# Minibinder design against a sigma-70 family RNA polymerase sigma factor

Target, a sigma-70 family RNA polymerase sigma factor from Atopobiaceae: MPMRAKGPLETLEVARESRVGIRALDRRQGDPVADGMDDEAFASQVQARSIILGTLSRDIAEAASLISLRVTNPGARVVLYSYYVNGDTYKEIADHMGRSLRWVYDARARGLRELGVDTKEARHRGRGTAAPQATTR

Starting binder: EDEFARRMFKMWYMMIDNLKKLIKYADGENKEALKAMIKLFKKDMKAMSKNPEAFDDDDDDEDDEEEEE

Co-folded model of the target and the binder:
């Protein structure tokens, strides 16, 4: 299902989904020793992680290429990387940088604009802030 | 100010370390893209050391347009 090229926003979202997914998987698995894992199950788990890391590196390389080639603002580069590649939340980024949430939102919007992304649509997608944090769908 | 710079350096080091770990699983153009991102982060670290206010005011370009007037 290789279509034409993904758009820039989709490329970034794919990277974030991969990163967030592996973090959730790690939390669910818990301690392999406590699960009574035999050698074959452990080897399968190690192999699955390696495959996921390989996929993540491809997703991240595509996102990194967009960021490094087209985003000129260093703050925007950090925010785009932290949000989409590291999977950090906006609060975590603001806390790490010692800046306001508004600064983080603006830096992300600036970076997305350099990539040709409609920032109105991207902002709308990130809008579930005031609602309870039920996971989507 | 100094605390902001320290936080930014910590973030840059962590991002570079994470990219180095992923380079092992990349080759060809993917590997070069990861290396380029590391290089850009190092450039940003140098810029922060030189002028900590660079993040908003001046990064590269649009403000130069004002001088051409």
């Amino acid at each position: 299902m290789p279509m034409r090229a993904k758009g820039p926003l989709e490329t970034l979202e794919v990277a974030r989904e991969s990163r967030v997914g592996i973090r959730a998987l790690d939390r669910r698995q818990g301690d392999p020793v406590a699960d009574g894992m035999d050698d074959e199950a452990f080897a399968s788990q190690v192999q699955a992680r390696s495959i996921i890391l390989g996929t993540l590196s491809r997703d991240i390389a595509e996102a990194a290429s967009l960021i490094s080639l087209r985003v000129t603002n260093p703050g925007a580069r950090v925010v785009l990387y932290s949000y989409y590649v590291n999977g950090d939340t906006y609060k975590e980024i603001a806390d790490h940088m010692g800046r306001s949430l508004r600064w983080v939102y603006d830096a992300r919007a600036r970076g997305l604009r350099e990539l040709g992304v409609d920032t109105k649509e991207a902002r709308h997608r990130g809008r579930g802030t005031a609602a309870p944090q039920a996971t989507t769908r | 100010e100094d605390e902001f710079a320290r936080r930014m350096f910590k973030m840059w080091y962590m991002m570079i370390d994470n990219l180095k770990k992923l380079i092992k699983y990349a080759d060809g153009e993917n590997k070069e893209a990861l290396k380029a991102m590391i290089k850009l982060f190092k450039k940003d670290m140098k810029a922060m050391s030189k002028n900590p206010e660079a993040f908003d005011d001046d990064d590269d370009d649009e403000d130069d347009e004002e001088e051409e007037e």

All structures and changes in binding described here were computed, not measured at the bench.

## M15->S / L34->F

The variant M15->S / L34->F ranked better than the starting binder and became the reference. On binder helix 1, S15 kept methionine's backbone hydrogen bond and packing with target Y81 but no longer reached V78, which binder F41 now touched. On helix 2, F34 extended leucine's contact with target I60 and A61 to A64. A broad ring plausibly suited this patch of mostly small, nonpolar residues, though neither swap was tested alone.

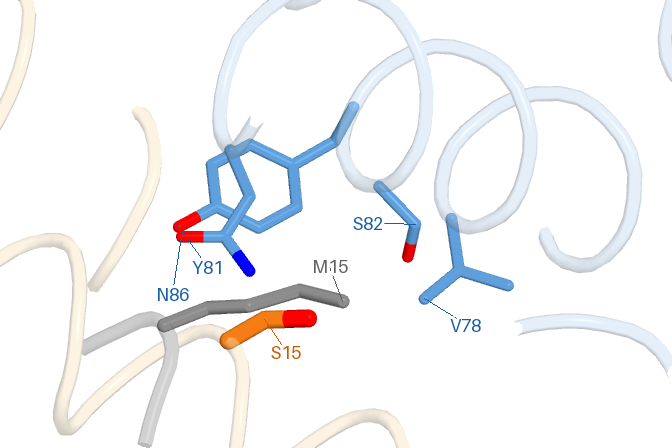
M15->S near target V78 and Y81, with the old side chain gray, the new one orange and target residues blue. These views use one predicted model apiece and draw its polar contacts as dashes; the description keeps to bonds found in a majority of the models.

## Y25->V / E68->L

Y25->V / E68->L left the ranking about the same, and the reference stayed. V25 still packed against target L53 but gave up tyrosine's contact with I22 and hydrogen bond to D26, suggesting that these added little. Binder position 68, in the acidic tail, had no lasting contact in either form.

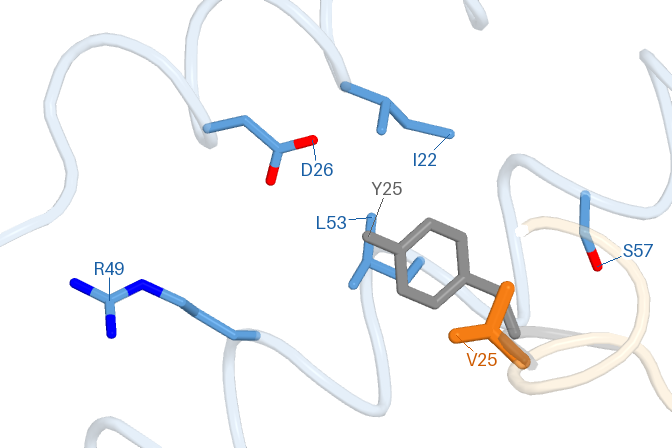
Y25->V near target I22, D26 and L53.

## M8->Y / M11->L / A26->G / D58->N

M8->Y / M11->L / A26->G / D58->N underperformed in silico and was dropped. On helix 1, Y8 kept its contact with target M97 and added a hydrogen bond to the G75 backbone, while L11 retained methionine's partners, target V78, H96 and M97. Binder positions 26 and 58 only grazed the target before and after. Binder Y25 lost target I22, but the contacts offered no clear explanation.

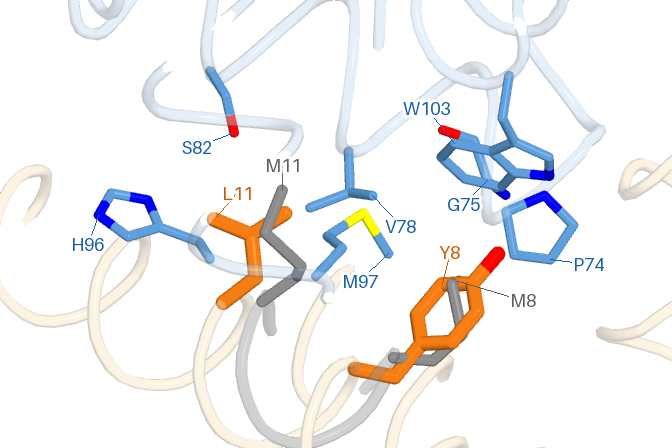
M8->Y and M11->L near target G75, V78, H96 and M97.

## L19->Y / D59->E

With L19->Y / D59->E, the binder ranked far worse and could not be placed reliably on the target. L19 had rested against target Y81, whereas D59 in the tail had no stable partner. The larger, more polar tyrosine may not have fitted beside Y81, but this could not be checked without a dependable structure.

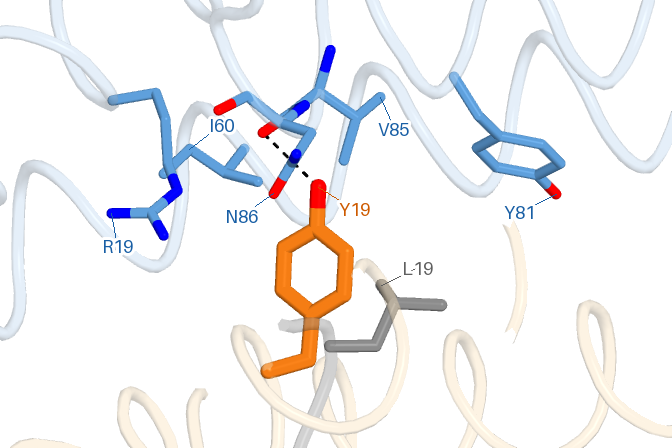
L19->Y near target I60, Y81 and V85.

## D60->E / D64->W

D60->E / D64->W made no appreciable difference to the ranking and was not kept. Binder D60 had formed a salt bridge with target R110, while E60 only brushed R102. Binder position 64 found no steady partner even as tryptophan. That salt bridge from the tail therefore looked dispensable.

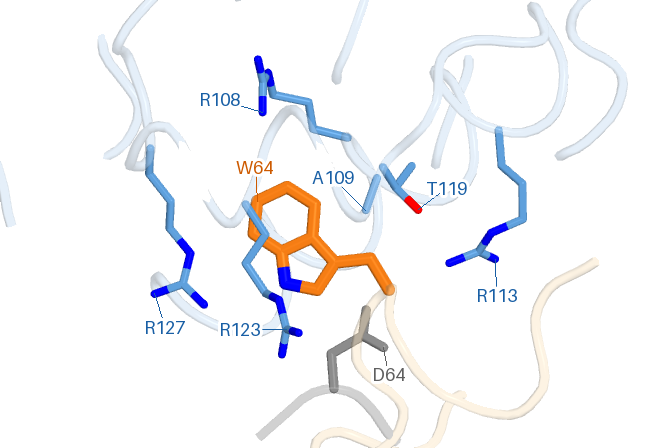
D64->W near target R108, R113 and R123, with the old binder laid onto the new pose.

## R7->N / M14->R

R7->N / M14->R was predicted to stabilize the complex and became the reference. Both positions lay on helix 1. N7 preserved the hydrogen bond to the backbone of target M97 and removed a positive charge from beside target R99. R14 packed on target H96, as methionine had, and added a salt bridge to D88. Binder F4 also reached target W103. Less repulsion and a new charge pair could each have helped.

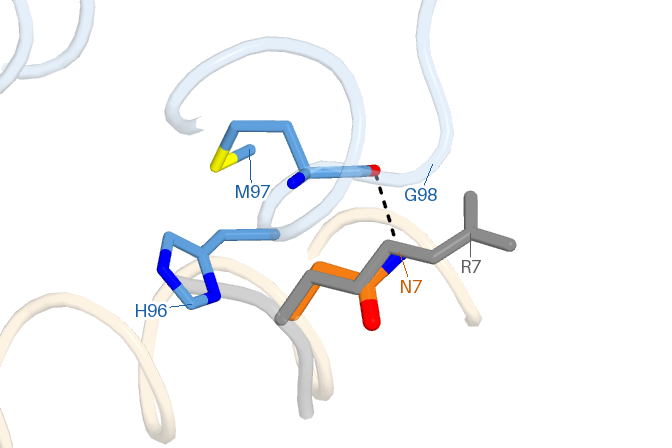
R7->N near target H96, M97 and G98.

## N30->S / D58->L / E62->K / E66->L

The variant N30->S / D58->L / E62->K / E66->L outperformed the reference in silico and replaced it. On helix 3, position 58 traded a salt bridge with target R110 for packing on P74 and G75 and a backbone hydrogen bond to W103. Binder D61 gained contact with target R99 and hydrogen bonds to S100. S30 loosened asparagine's contact with target R58 and A61, and K62 and L66 lost faint contacts. Nonpolar packing by L58 was a plausible, though unisolated, source of the gain.

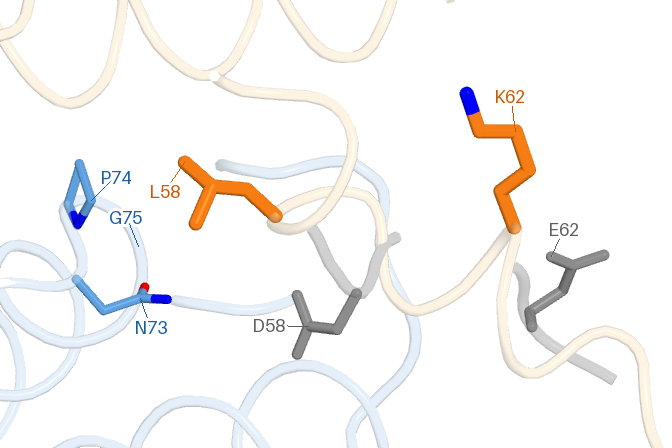
D58->L and E62->K with target N73, P74 and G75, the old binder laid onto the new pose.

## R14->Y / L22->F / F34->W / D64->S

R14->Y / L22->F / F34->W / D64->S ranked far worse. Uncharged Y14 could not keep the salt bridge to target D88 and also left H96. F22 retained target R19 but lost leucine's contact with I60. W34 touched the same residues as phenylalanine, and position 64 remained marginal. Elsewhere, binder M37 lost target Y81 and binder L58 lost target P74. The broken charge pair and crowding by larger rings were both possible causes.

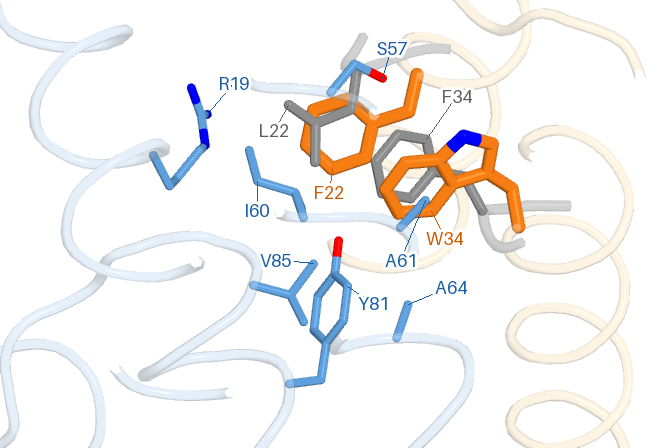
L22->F and F34->W near target R19, I60, A61 and A64.

## L40->I / D61->G

The ranking held roughly level with L40->I / D61->G, so the reference was unchanged. On helix 2, I40 matched leucine's packing against target S68 and R77. G61 lost all of aspartate's contacts with target R99, S100 and W103, which suggested that these tail interactions contributed little.

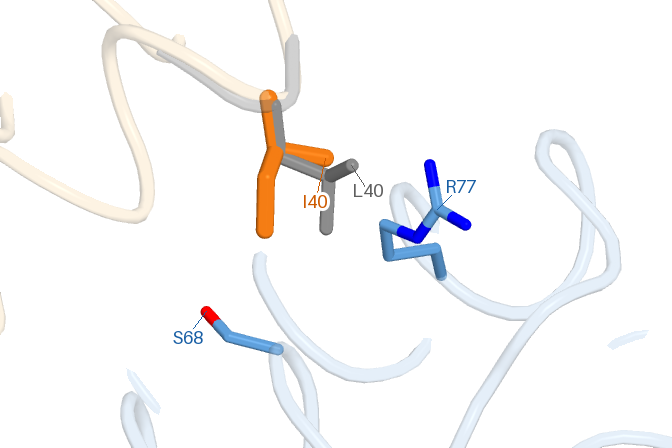
L40->I near target S68 and R77.

## A33->F / L58->E

A33->F / L58->E was predicted to destabilize the complex. F33, on helix 2, added target S65 to alanine's contact with A61. Charged E58 lost leucine's packing on target P74 and G75 and only skimmed W103. Binder D44 also left target P74, and binder D61 lost some contacts. The result was consistent with a preference for a nonpolar residue at 58, although F33 may have shared the cost.

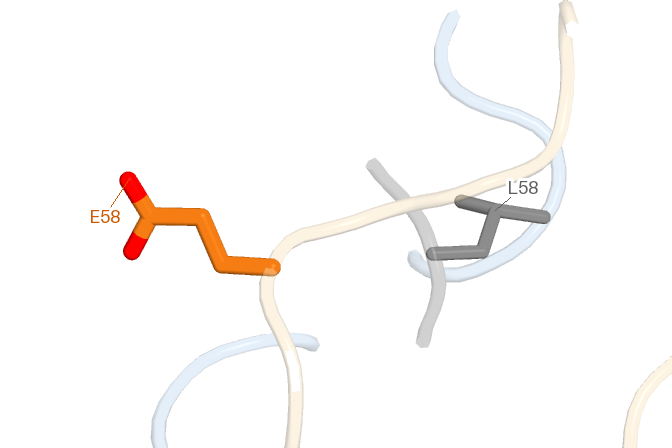
L58->E, with the old binder laid onto the new pose and no target residue close enough to draw.

## N18->L / L22->H / F34->L / L40->M

N18->L / L22->H / F34->L / L40->M underperformed by a wide margin in silico, and the binder shifted on the target. L18 still touched target N86 but could not form asparagine's hydrogen bond. H22 kept target I60 and exchanged R19 for I22. L34 retained only target A61, while M40 preserved leucine's contacts. Binder R14 and L58 also lost packing. Thinner coverage of the target's I60 to A64 patch may have helped displace the binder.

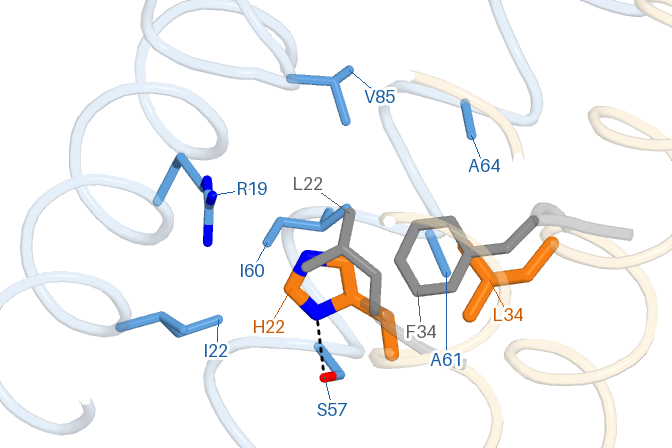
L22->H and F34->L near target R19, I22, I60, A61 and A64.

## R14->M / N18->S / A33->V / F41->L

The variant R14->M / N18->S / A33->V / F41->L ranked far worse. M14 stayed on target H96 without the D88 salt bridge, and the shorter S18 lost the hydrogen bond to target N86. V33 gained no new partner. On helix 2, F41 had spanned target R77, V78 and Y81, but leucine reached only Y81. Binder S15 also lost its hydrogen bond to that tyrosine. Polar and nonpolar contacts disappeared together, so no single cause stood out.

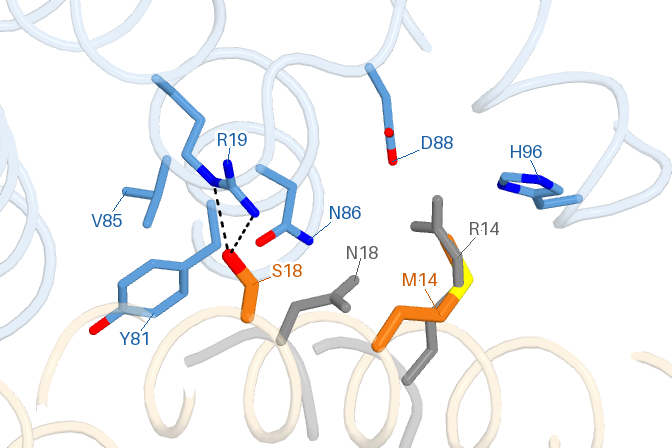
R14->M and N18->S near target N86, D88 and H96.

## A33->I / D44->S

A33->I / D44->S ranked worse. I33 extended from target A61 to A64 and S65. Further along helix 2, short, neutral S44 lost aspartate's salt bridge to target R77 and its packing on P74. The missing charge pair was a likely cause, though bulk at 33 may also have hurt.

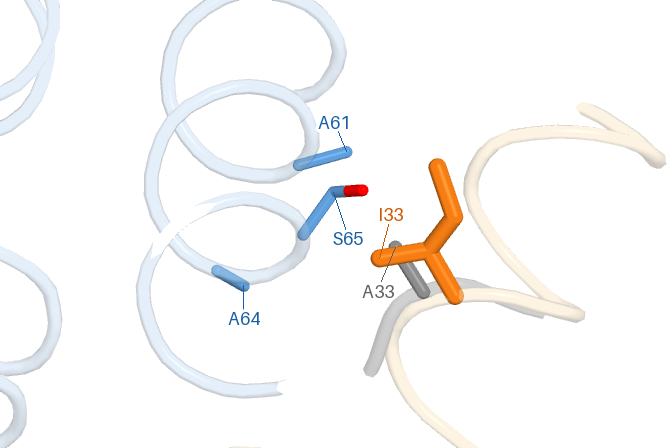
A33->I near target A61, A64 and S65.

## F34->L / L40->Y / D60->M / E68->Y

F34->L / L40->Y / D60->M / E68->Y underperformed in silico. L34 again lost target I60 and A64, and Y40 kept target S68 but exchanged R77 for L69. In the tail, M60 gained packing on target W103 and R110, while Y68 found no lasting partner. The added tail contacts apparently did not offset the changes on helix 2.

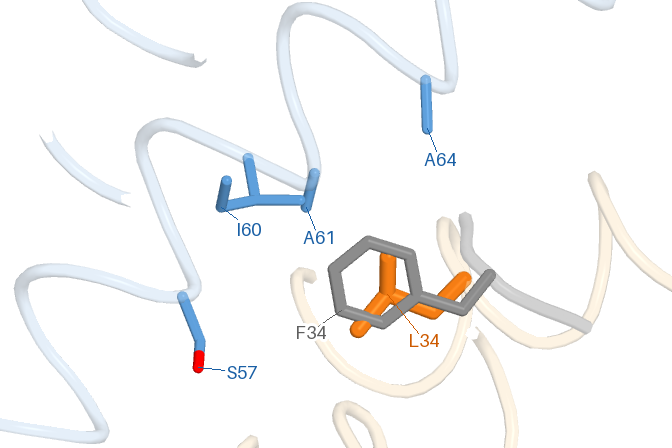
F34->L near target I60, A61 and A64.

## N7->E / F41->L

N7->E / F41->L was predicted to destabilize the complex greatly, and the binding pose moved. E7 lost asparagine's hydrogen bond and packing with target M97, and L41 again lost target R77 and V78. Binder F4 came away from target M97, R99 and W103. A new salt bridge between binder D56 and target R99 did not appear to compensate for the loosening of both helices.

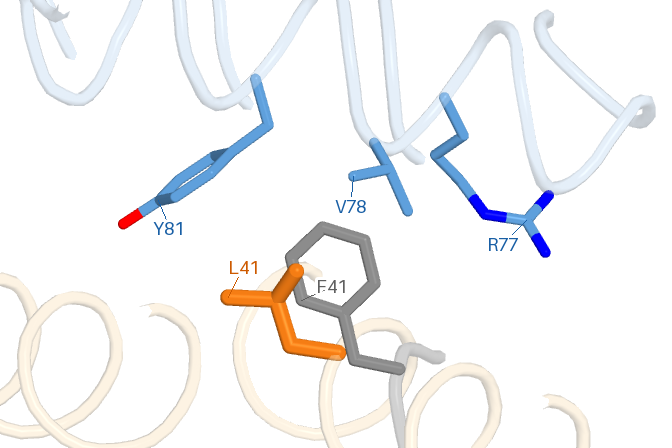
F41->L near target R77, V78 and Y81.

## R14->N / D44->P

R14->N / D44->P ranked far worse and yielded no reliable placement of the binder. The swaps removed the charges that had paired with target D88 and R77. Proline, lacking a backbone amide hydrogen, may also have distorted helix 2.

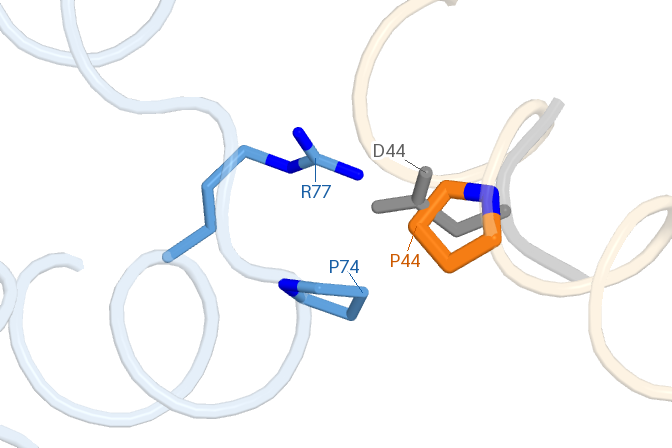
D44->P near target P74 and R77.

## The overall best design

The best design ranked far better than the start and had a confidently predicted interface. It carried M15->S / L34->F, R7->N / M14->R and N30->S / D58->L / E62->K / E66->L.

Final binder: EDEFARNMFKMWYRSIDNLKKLIKYADGESKEAFKAMIKLFKKDMKAMSKNPEAFDDLDDDKDDELEEE

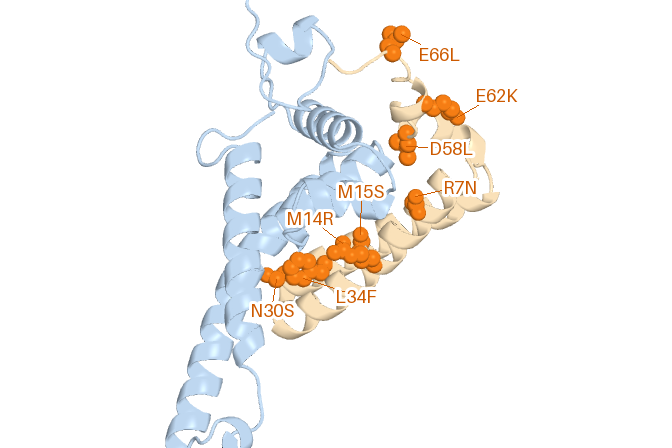
The final complex, with the target pale blue, the binder pale orange and side chains that differ from the start as orange spheres.

## What this target wants from a binder

The predictions favored a nonpolar face with side chains of well-matched size. Binder F34 covered target I60, A61 and A64, and binder F41 spanned target R77, V78 and Y81. Leucine suited binder positions 19, 22 and 58, against target Y81, I60 and P74 respectively. Binder F4, M8 and M11 gathered around target M97, and binder M37 lay against target A64, I67 and Y81.

Around this face, the predictions favored complementary charges, with binder R14 opposite target D88 and binder D44 opposite target R77. Neutral hydrogen bonds linked binder N7, S15 and N18 to target M97, Y81 and N86.

The changes to avoid, by these predictions, were removing either of those charges, shrinking F34 or F41 to leucine, enlarging A33, and placing rings at 19 or 22, tryptophan at 34 or an acid at 58. Every variant combined swaps, so these preferences remained inferences. Valine at 25, isoleucine at 40 and several tail swaps were tolerated, and extra contacts did not by themselves improve predicted binding.